Side-chain replacements in an antibody Fv against a grass arsenate reductase

The target is a glutathione/glutaredoxin arsenate reductase from Poaceae, possibly just one domain of it: MVRGNHRLAIIDVRDEERSYQAHIAGSHHFDSGSFAARMPELVQAASGKDTLVFHCALSQVRGPTCAQMFSDYLSETKEDSGIKNIMVLERGFNGWEASGQPVCRCTDAPCKGTCC

The starting Fv, numbered sequentially along each chain, is: VH: EVKLHQSGAELVNPGASVKISCKAPGYNLNINSIEWVKQRPGHGLEWIGEIYHSSGSTNYNEKFKDKATFTADTSSNTAYMQLSSLTSDDSAVYYCAKNGPLYWGQGTTVTVSS VL: DIELTQSPSSMYASLGERVTITCKASQDIVNELNWFQQKPGKSPKTLIYHSSNLKDGVPSRFSGSGSGQDYSLIISSLEFEDMGIYYCLQGWNYPLTFGGGTKLELK

The predicted pose of the binder on its target:
Amino acid sequence: MVRGNHRLAIIDVRDEERSYQAHIAGSHHFDSGSFAARMPELVQAASGKDTLVFHCALSQVRGPTCAQMFSDYLSETKEDSGIKNIMVLERGFNGWEASGQPVCRCTDAPCKGTCC
Amino acid sequence: EVKLHQSGAELVNPGASVKISCKAPGYNLNINSIEWVKQRPGHGLEWIGEIYHSSGSTNYNEKFKDKATFTADTSSNTAYMQLSSLTSDDSAVYYCAKNGPLYWGQGTTVTVSS
Amino acid sequence: DIELTQSPSSMYASLGERVTITCKASQDIVNELNWFQQKPGKSPKTLIYHSSNLKDGVPSRFSGSGSGQDYSLIISSLEFEDMGIYYCLQGWNYPLTFGGGTKLELK
């Protein structure tokens, strides 16, 4: 459950489909194709968060892969990020949308989460 | 590297149940699901469904919703699939797998006696 | 359910030959297509995910391409160890579905 937790960030690792589909309000886009190179940027974006929730289309491969990669990254850098939980959104964005959960179609980078 | 290890082969009577285990040491319950796949000669590969330990959520292929039941034991990092009301159509190799799947168990052969 | 149709269902190829296996989806699956190899008596082994991403440890002679409904697995120069059955899988919508497989045999 991701609503109402300001210490939680949603990390969308979808690639091309992010431009065609809607997204979860407030989610941060770190496409899987460039994810490894952008992990230092993600540390900055997650400042003040204790929980990261990763997702892709159905959270079958790209979401769990990026989540594990980031978990390993934090362990190897020995930096205290404050991140306590790294999780995956079950059923991904496609499941989120199919279940009737709210979506945002803004083009802001990152999504502000306020007008969606 | 995480290795998935499944329980051994089963020979069972029609109408019985069988429970297959899948042990996944190093499995992060928050970021991985365990998926189950059926393989019969001439029928290819079929996705049965998945379970997430952290929430207890299950997601079944509708074709298997009355056949398969997933459970998990977080203390032992073991997922289970129970197959009920067995018929000859349930004779197959069953795989557990993780990450969508990127990693596969060795398979468990279930043979339902005629 | 999304149907995946693999072509060919079986083929013979010579060592060193370029091999192409195709997978056609019944709808746009937006590159959420994975490829697997299965050798006789063994579990499937994942080769490619998200249409073109090579899984770590898979030889670089394997590649994937495609978009929309049409996807291909390519082996640039066939080796003896590449014999087996190849499957595609879509991960765009539930239930996840596999193609019917392509059996690759030495000529």

Every structure and binding effect described here is a computer prediction, not a measurement.

The first mutant changes VL Glu32 to Arg, and the modelled interface deteriorates sharply. The glutamate lies against target Ala57 and forms a salt bridge with target Arg62, although it is also close to target Glu17. With arginine, the Fv cannot be placed reliably. Pairing with Arg62 seems to matter more than relieving repulsion from Glu17. The starting sequence remains the working design.

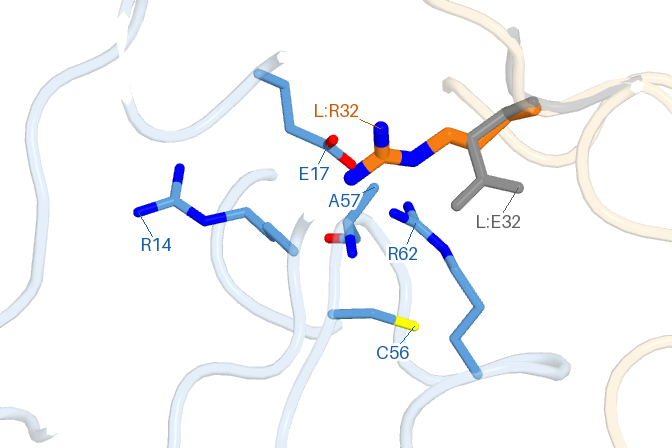
VL Glu32 to Arg, overlaid on the earlier pose near target Glu17, Ala57 and Arg62, with the old side chain gray, the new one orange and target residues blue. Throughout, dashed lines are the polar contacts of just the one model drawn; the discussion ignores those that don't recur across predictions.

Next come VH Ile31 to Phe, VL Gly91 to Leu and VL Asn93 to Asp, and predicted affinity increases. The phenylalanine keeps most of the isoleucine's partners, target Ala67, Gln68, Ile86 and Val88, giving up Met87 but reaching Pro64 and Ser71. A broad ring plausibly covers this largely nonpolar patch better. VL Leu91 adds packing against target Gln60, VL Asp93 stays peripheral, and VH Asn99 gains a hydrogen bond to target Thr65. The credit cannot be divided, and all three replacements enter the working design.

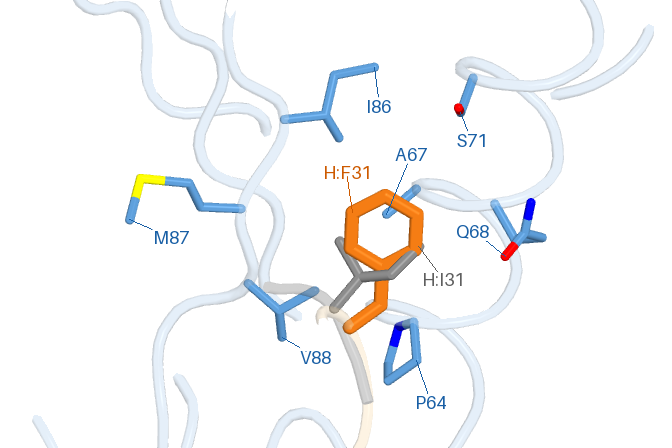
VH Ile31 to Phe among target Pro64, Ala67, Gln68, Ser71, Ile86 and Val88.

With VH Tyr52 to Lys, predicted affinity is essentially unchanged. Both side chains rest against target Glu90, and the lysine forms no salt bridge despite its complementary charge. The ring appears dispensable, but the working design keeps it for now.

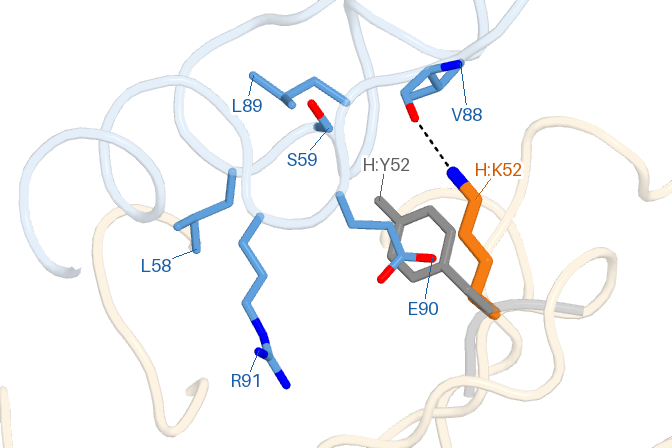
VH Tyr52 to Lys beside target Glu90 and Arg91.

Combining VH Ser33 to Gln, VH Ser57 to Tyr and VL Leu96 to Phe makes the modelled interface deteriorate badly. Each new side chain finds a partner: VH Gln33 bonds to the backbone of target Ser59, VH Tyr57 leans on target Arg91, and VL Phe96 meets target Leu58 and Gln60. However, the hydrogen bond from VH Ser57 to target Glu90 disappears, as do the contacts of VH Thr58 and Asn59 with Arg91 and of VH Asn99 with Thr65. The added bulk may displace a well-fitted polar network.

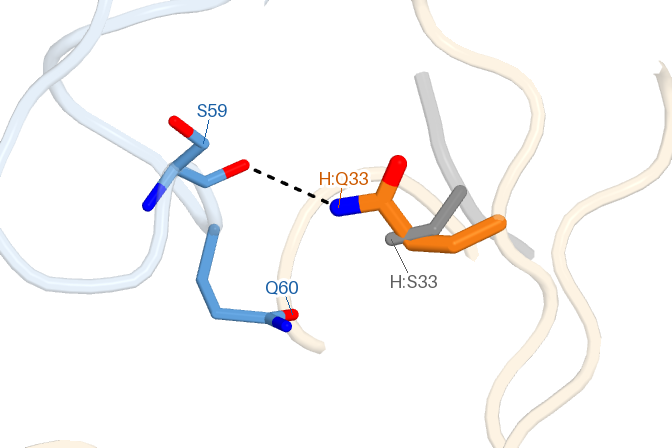
VH Ser33 to Gln beside target Ser59 and Gln60.

The next mutant pairs VH Phe31 to Thr with VL Glu32 to Leu. Predicted affinity decreases steeply, and no dependable binding arrangement emerges. Threonine is probably too small to cover the target patch around Ala67 and Val88, while leucine cannot form the salt bridge to target Arg62. Either loss could be responsible.

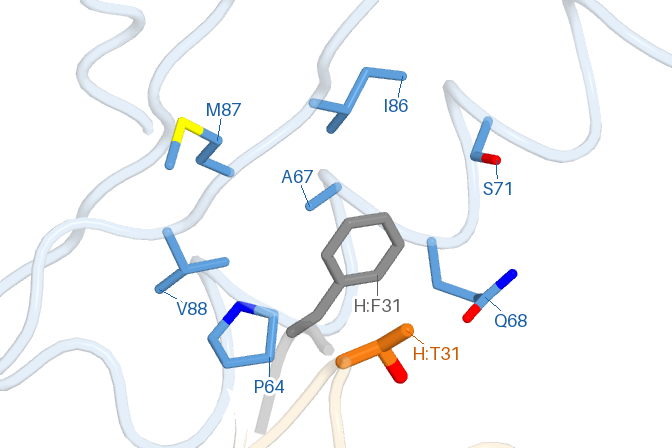
VH Phe31 to Thr, overlaid on the earlier pose near target Ala67, Gln68, Ile86 and Val88.

When VL Val30 goes to Gly, the modelled interface improves. The valine sits against target Glu17 and Tyr20, whereas glycine only grazes them and Glu16. Elsewhere, VH Thr58 loses its backbone bond to target Arg91, and VL Trp92 its packing against target Asn94. The contacts do not explain the gain, though glycine may relieve crowding or let the loop relax. It joins the working design.

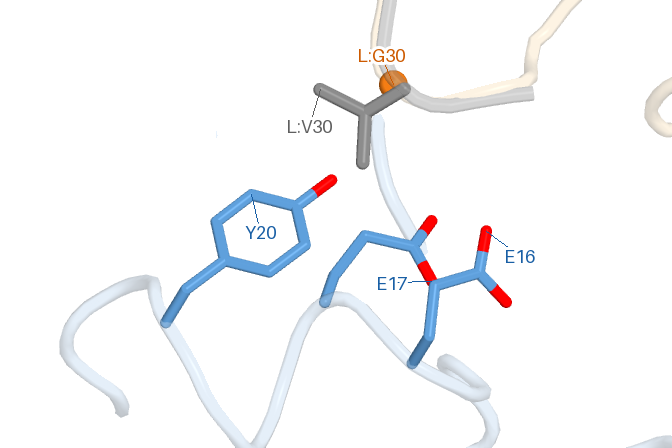
VL Val30 to Gly near target Glu16, Glu17 and Tyr20.

VH Leu102 to Asn, VL Tyr49 to His and VL Tyr94 to Lys are tried together, and predicted affinity decreases. The first two largely give up their packing against target Val61. VL Lys94 retains the tyrosine's contact with target Leu58 and hydrogen bond to Gln60, but leaves Arg91, which may repel it. VH Ser33 and Glu50 also lose their bonds to Gln60, so there are several possible causes.

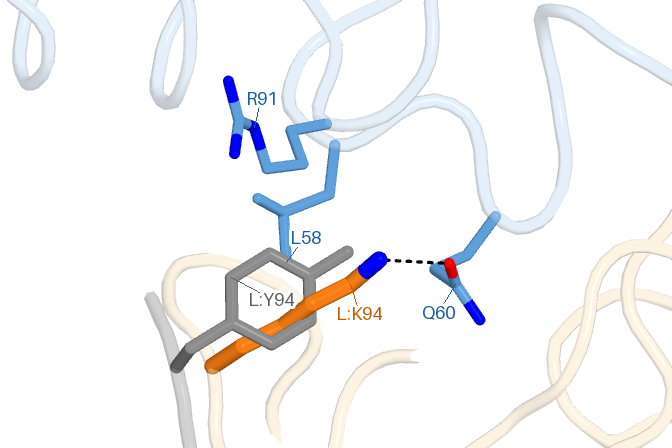
VL Tyr94 to Lys beside target Leu58, Gln60 and Arg91.

VL Tyr94 to Asp, on its own, causes the modelled interface to deteriorate. Tyrosine lies against target Leu58 and Arg91 while hydrogen bonding to Gln60, and aspartate manages only a faint contact with Leu58. Its negative charge might look suitable for Arg91, but it apparently lacks the reach and surface of the ring.

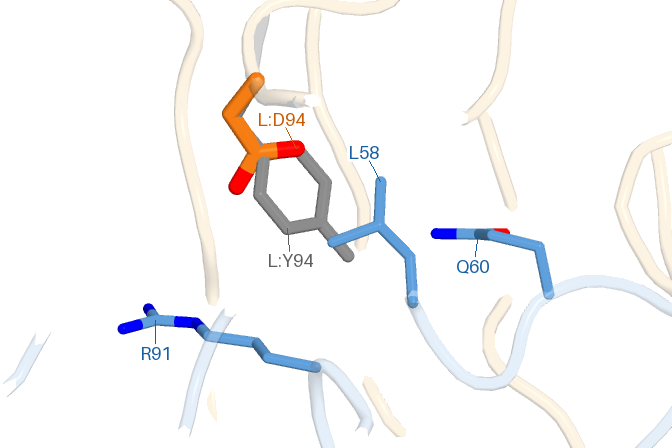
VL Tyr94 to Asp near target Leu58, Gln60 and Arg91.

For VH Ser55 to Leu with VH Asn99 to Asp, predicted affinity decreases. Leucine cannot reproduce the serine's hydrogen bond to target Glu90. Aspartate, lacking the amide's donor group, loses the bond to target Thr65 and sits loosely near Gln60, Val61 and Pro64. VH Ser33 also lets go of Gln60. The lost hydrogen bonds are a likely explanation, though their separate costs are unknown.

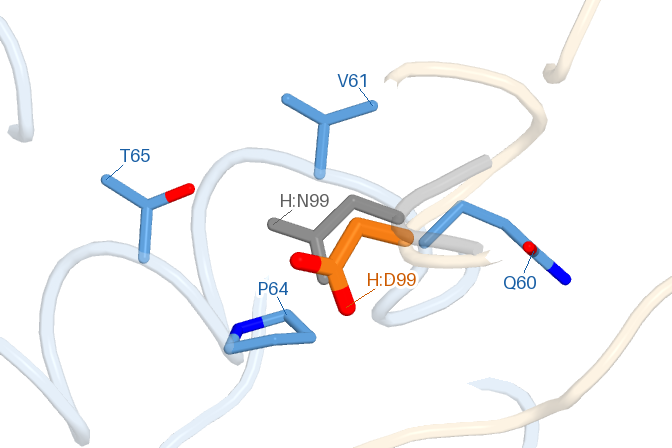
VH Asn99 to Asp near target Gln60, Val61, Pro64 and Thr65.

The modelled interface deteriorates with VH Phe31 to Glu plus VL Gly30 to His. Of the phenylalanine's broad footprint, glutamate retains just a slight touch on target Val88, as might be expected of a charge facing a largely nonpolar surface. The histidine gains packing and a hydrogen bond with target Tyr20, but this may not compensate, or may bring back crowding at that position.

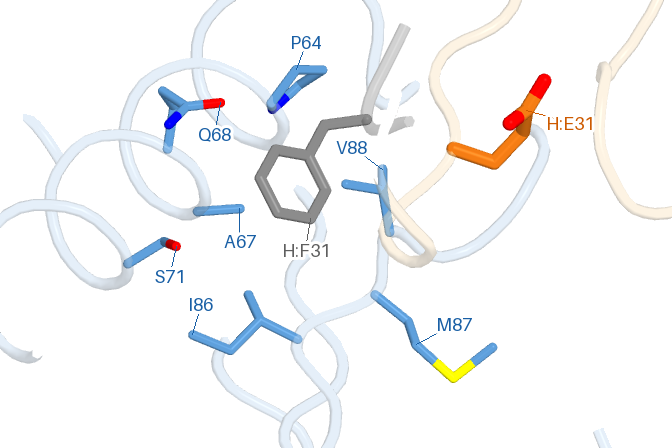
VH Phe31 to Glu near target Ala67, Gln68, Ile86 and Val88.

VH Asn99 to Ile and VL Leu96 to Tyr together bring a large decrease in predicted affinity. The isoleucine trades the hydrogen bond to target Thr65 for packing against Val61. The tyrosine presses against target Leu58 and Gln60 and bonds to the latter, while VL Leu91 and Tyr94 lose their own hold on Gln60. Both mutants with a ring at VL position 96 fare very poorly, suggesting that this space is already full, although neither tests the ring alone.

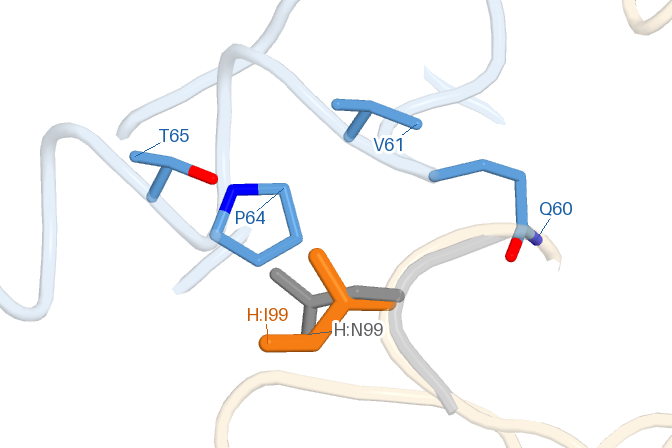
VH Asn99 to Ile near target Gln60, Val61 and Thr65.

Another mutant carries VH Phe31 to Tyr, VH Asn99 to Val and VL Tyr49 to Asn, and predicted affinity holds about level. VH Tyr31 covers most of the same patch and adds a hydrogen bond to target Ser71. VH Val99 loses the bond to target Thr65, while VL Asn49 still contacts target Val61. Gains and losses may cancel, but the Thr65 bond is evidently not indispensable. The working design stays as it is.

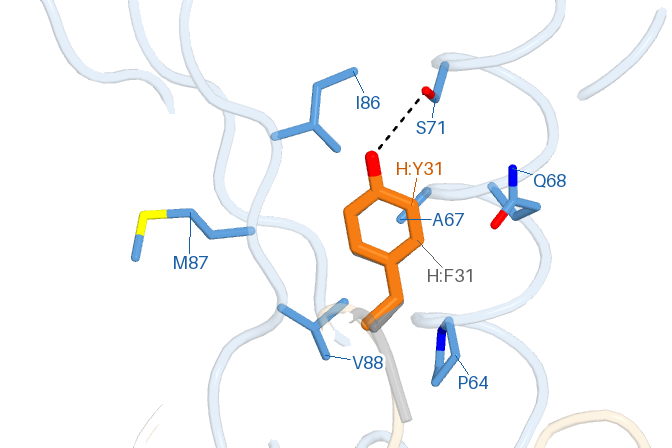
VH Phe31 to Tyr beside target Ala67, Gln68, Ser71, Ile86 and Val88.

With VH Glu35 to Leu and VH Tyr52 to Ser, the modelled interface improves. The tyrosine, at this stage resting against target Glu90 and bonding to the Arg91 backbone, gives way to a serine that hydrogen bonds directly to Glu90. VH position 35 only skims target Gln60 either way, but VH Asn99 switches its bond from Thr65 to Gln60, and VH Ser33 releases Gln60. A short hydroxyl probably suits the carboxylate, and removing the nearby charge may help reorganize the Gln60 site. Neither replacement is isolated, and both pass into the working design.

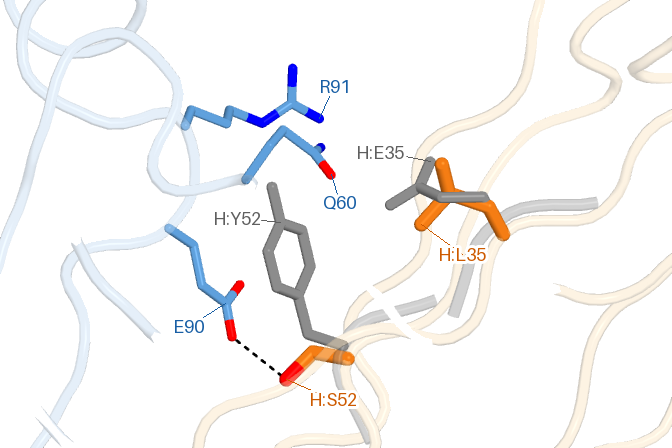
VH Tyr52 to Ser and VH Glu35 to Leu with target Gln60, Glu90 and Arg91.

Predicted affinity decreases for the combination of VH Leu35 to Ala, VH Gly100 to Ser and VL Tyr94 to Ser. The alanine makes no lasting target contact. VH Ser100 meets target Pro64 and bonds to Thr65, but the glycine's backbone-to-backbone bond with Gln60 is gone. VL Ser94, like the earlier aspartate, gives up Gln60 and Arg91. A weaker grip on Gln60 is a plausible common thread.

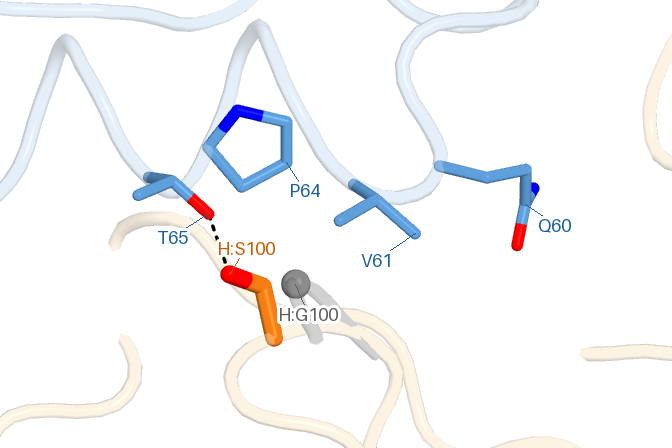
VH Gly100 to Ser near target Gln60, Pro64 and Thr65.

After VH Leu29 to Phe, VL Asn31 to Gly and VL Trp92 to Tyr, the modelled interface deteriorates. VH position 29 has no stable target contact in either form. VL Gly31 loses the asparagine's packing and hydrogen bond with target Glu16, and VL His50 loses its bond there too. VL Tyr92 keeps target Ala57 and the backbone bond to Asn94, and now bonds to Gln21, but lacks the tryptophan's packing against Glu17 and Asn94. Thinner coverage around the two glutamates probably contributes.

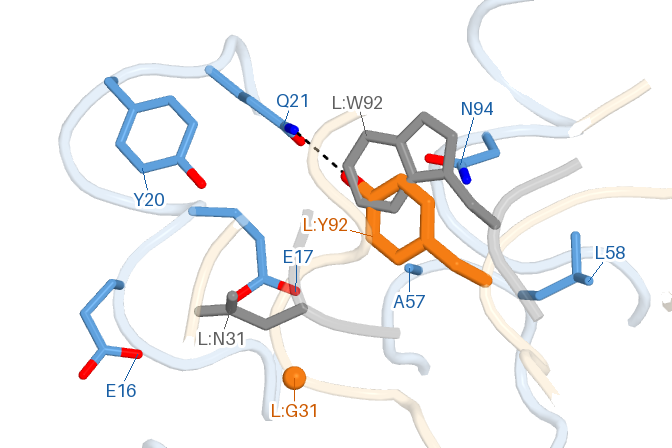
VL Trp92 to Tyr and VL Asn31 to Gly near target Glu16, Glu17, Gln21, Ala57 and Asn94.

VL Glu32 to Tyr is then paired with VL Trp92 to Tyr, and predicted affinity decreases drastically. The model no longer settles on a trustworthy complex. Since the previous mutant still docks with VL Tyr92, suspicion falls mainly on the loss of the salt bridge to target Arg62. Every mutant lacking VL Glu32 behaves this way.

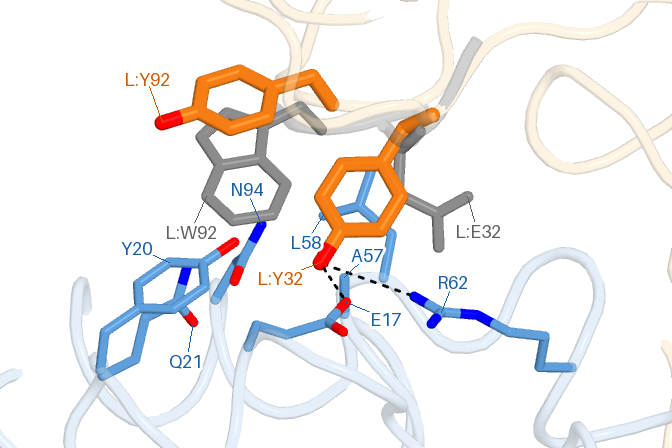
VL Glu32 to Tyr and VL Trp92 to Tyr, overlaid on the earlier pose near target Glu17, Ala57, Arg62 and Asn94.

VH Asn28 to His leaves the modelled interface about as good as before. The asparagine just brushes target Gln68 and the histidine has no consistent partner, so this rim position seems to contribute little. The working design keeps asparagine.

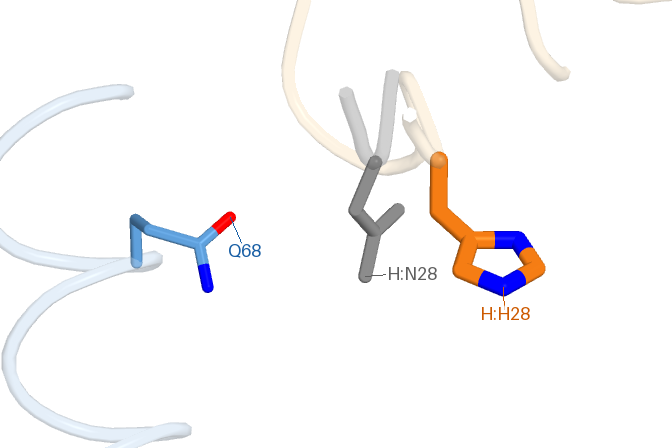
VH Asn28 to His near target Gln68.

With VL Tyr49 to Phe, predicted affinity shows no appreciable change. Both rings lie against target Val61, which suggests that the hydroxyl is unnecessary. The working design keeps tyrosine.

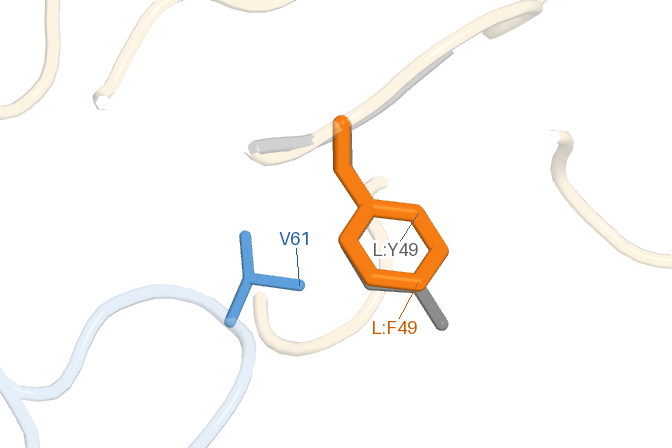
VL Tyr49 to Phe beside target Val61.

The best design overall carries VH Phe31, Leu35 and Ser52 with VL Gly30, Leu91 and Asp93. Its interface is confidently modelled, and its predicted affinity is much higher than that of the starting Fv. Its sequence is: VH: EVKLHQSGAELVNPGASVKISCKAPGYNLNFNSILWVKQRPGHGLEWIGEISHSSGSTNYNEKFKDKATFTADTSSNTAYMQLSSLTSDDSAVYYCAKNGPLYWGQGTTVTVSS VL: DIELTQSPSSMYASLGERVTITCKASQDIGNELNWFQQKPGKSPKTLIYHSSNLKDGVPSRFSGSGSGQDYSLIISSLEFEDMGIYYCLQLWDYPLTFGGGTKLELK

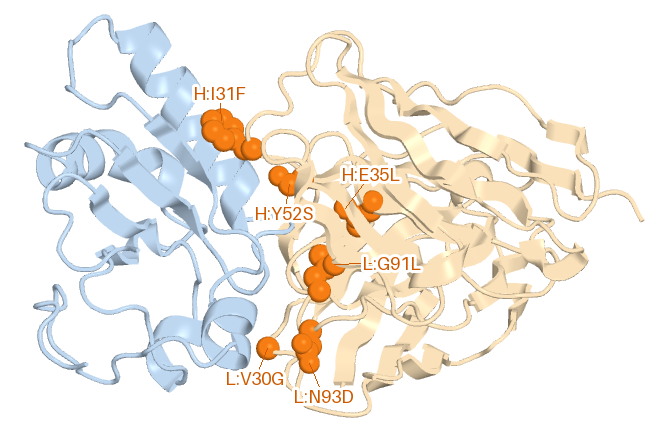
The final complex, with the target pale blue, the Fv pale orange and side chains that differ from the start as orange spheres.

For this target, the predictions favor an acidic side chain at VL 32 to pair with target Arg62, and an aromatic ring at VH 31 over the patch around target Ala67, Ile86 and Val88. Target Gln60 is the hub, held by hydrogen bonds from VH Glu50, VH Asn99, the VH Gly100 backbone and VL Tyr94, with VL Leu91 alongside. The tyrosine also spans target Leu58 and Arg91, the latter shared with VH Asn59. Target Glu90 appears to suit small hydroxyls, supplied by VH Ser52, Ser55 and Ser57. Around target Glu16, Glu17 and Asn94, the favored arrangement is VL Asn31 and Trp92, with glycine at VL 30.

The predictions argue most clearly against replacing VL Glu32 or shortening VL Tyr94. On evidence from combined replacements, they also disfavor small polar or acidic residues at VH 31, rings at VL 96 and bulky substitutes for the serines facing Glu90. VH 28 and VL 49 look more forgiving. Throughout, a new contact is a poor guide to predicted affinity when it comes at the expense of those already in place.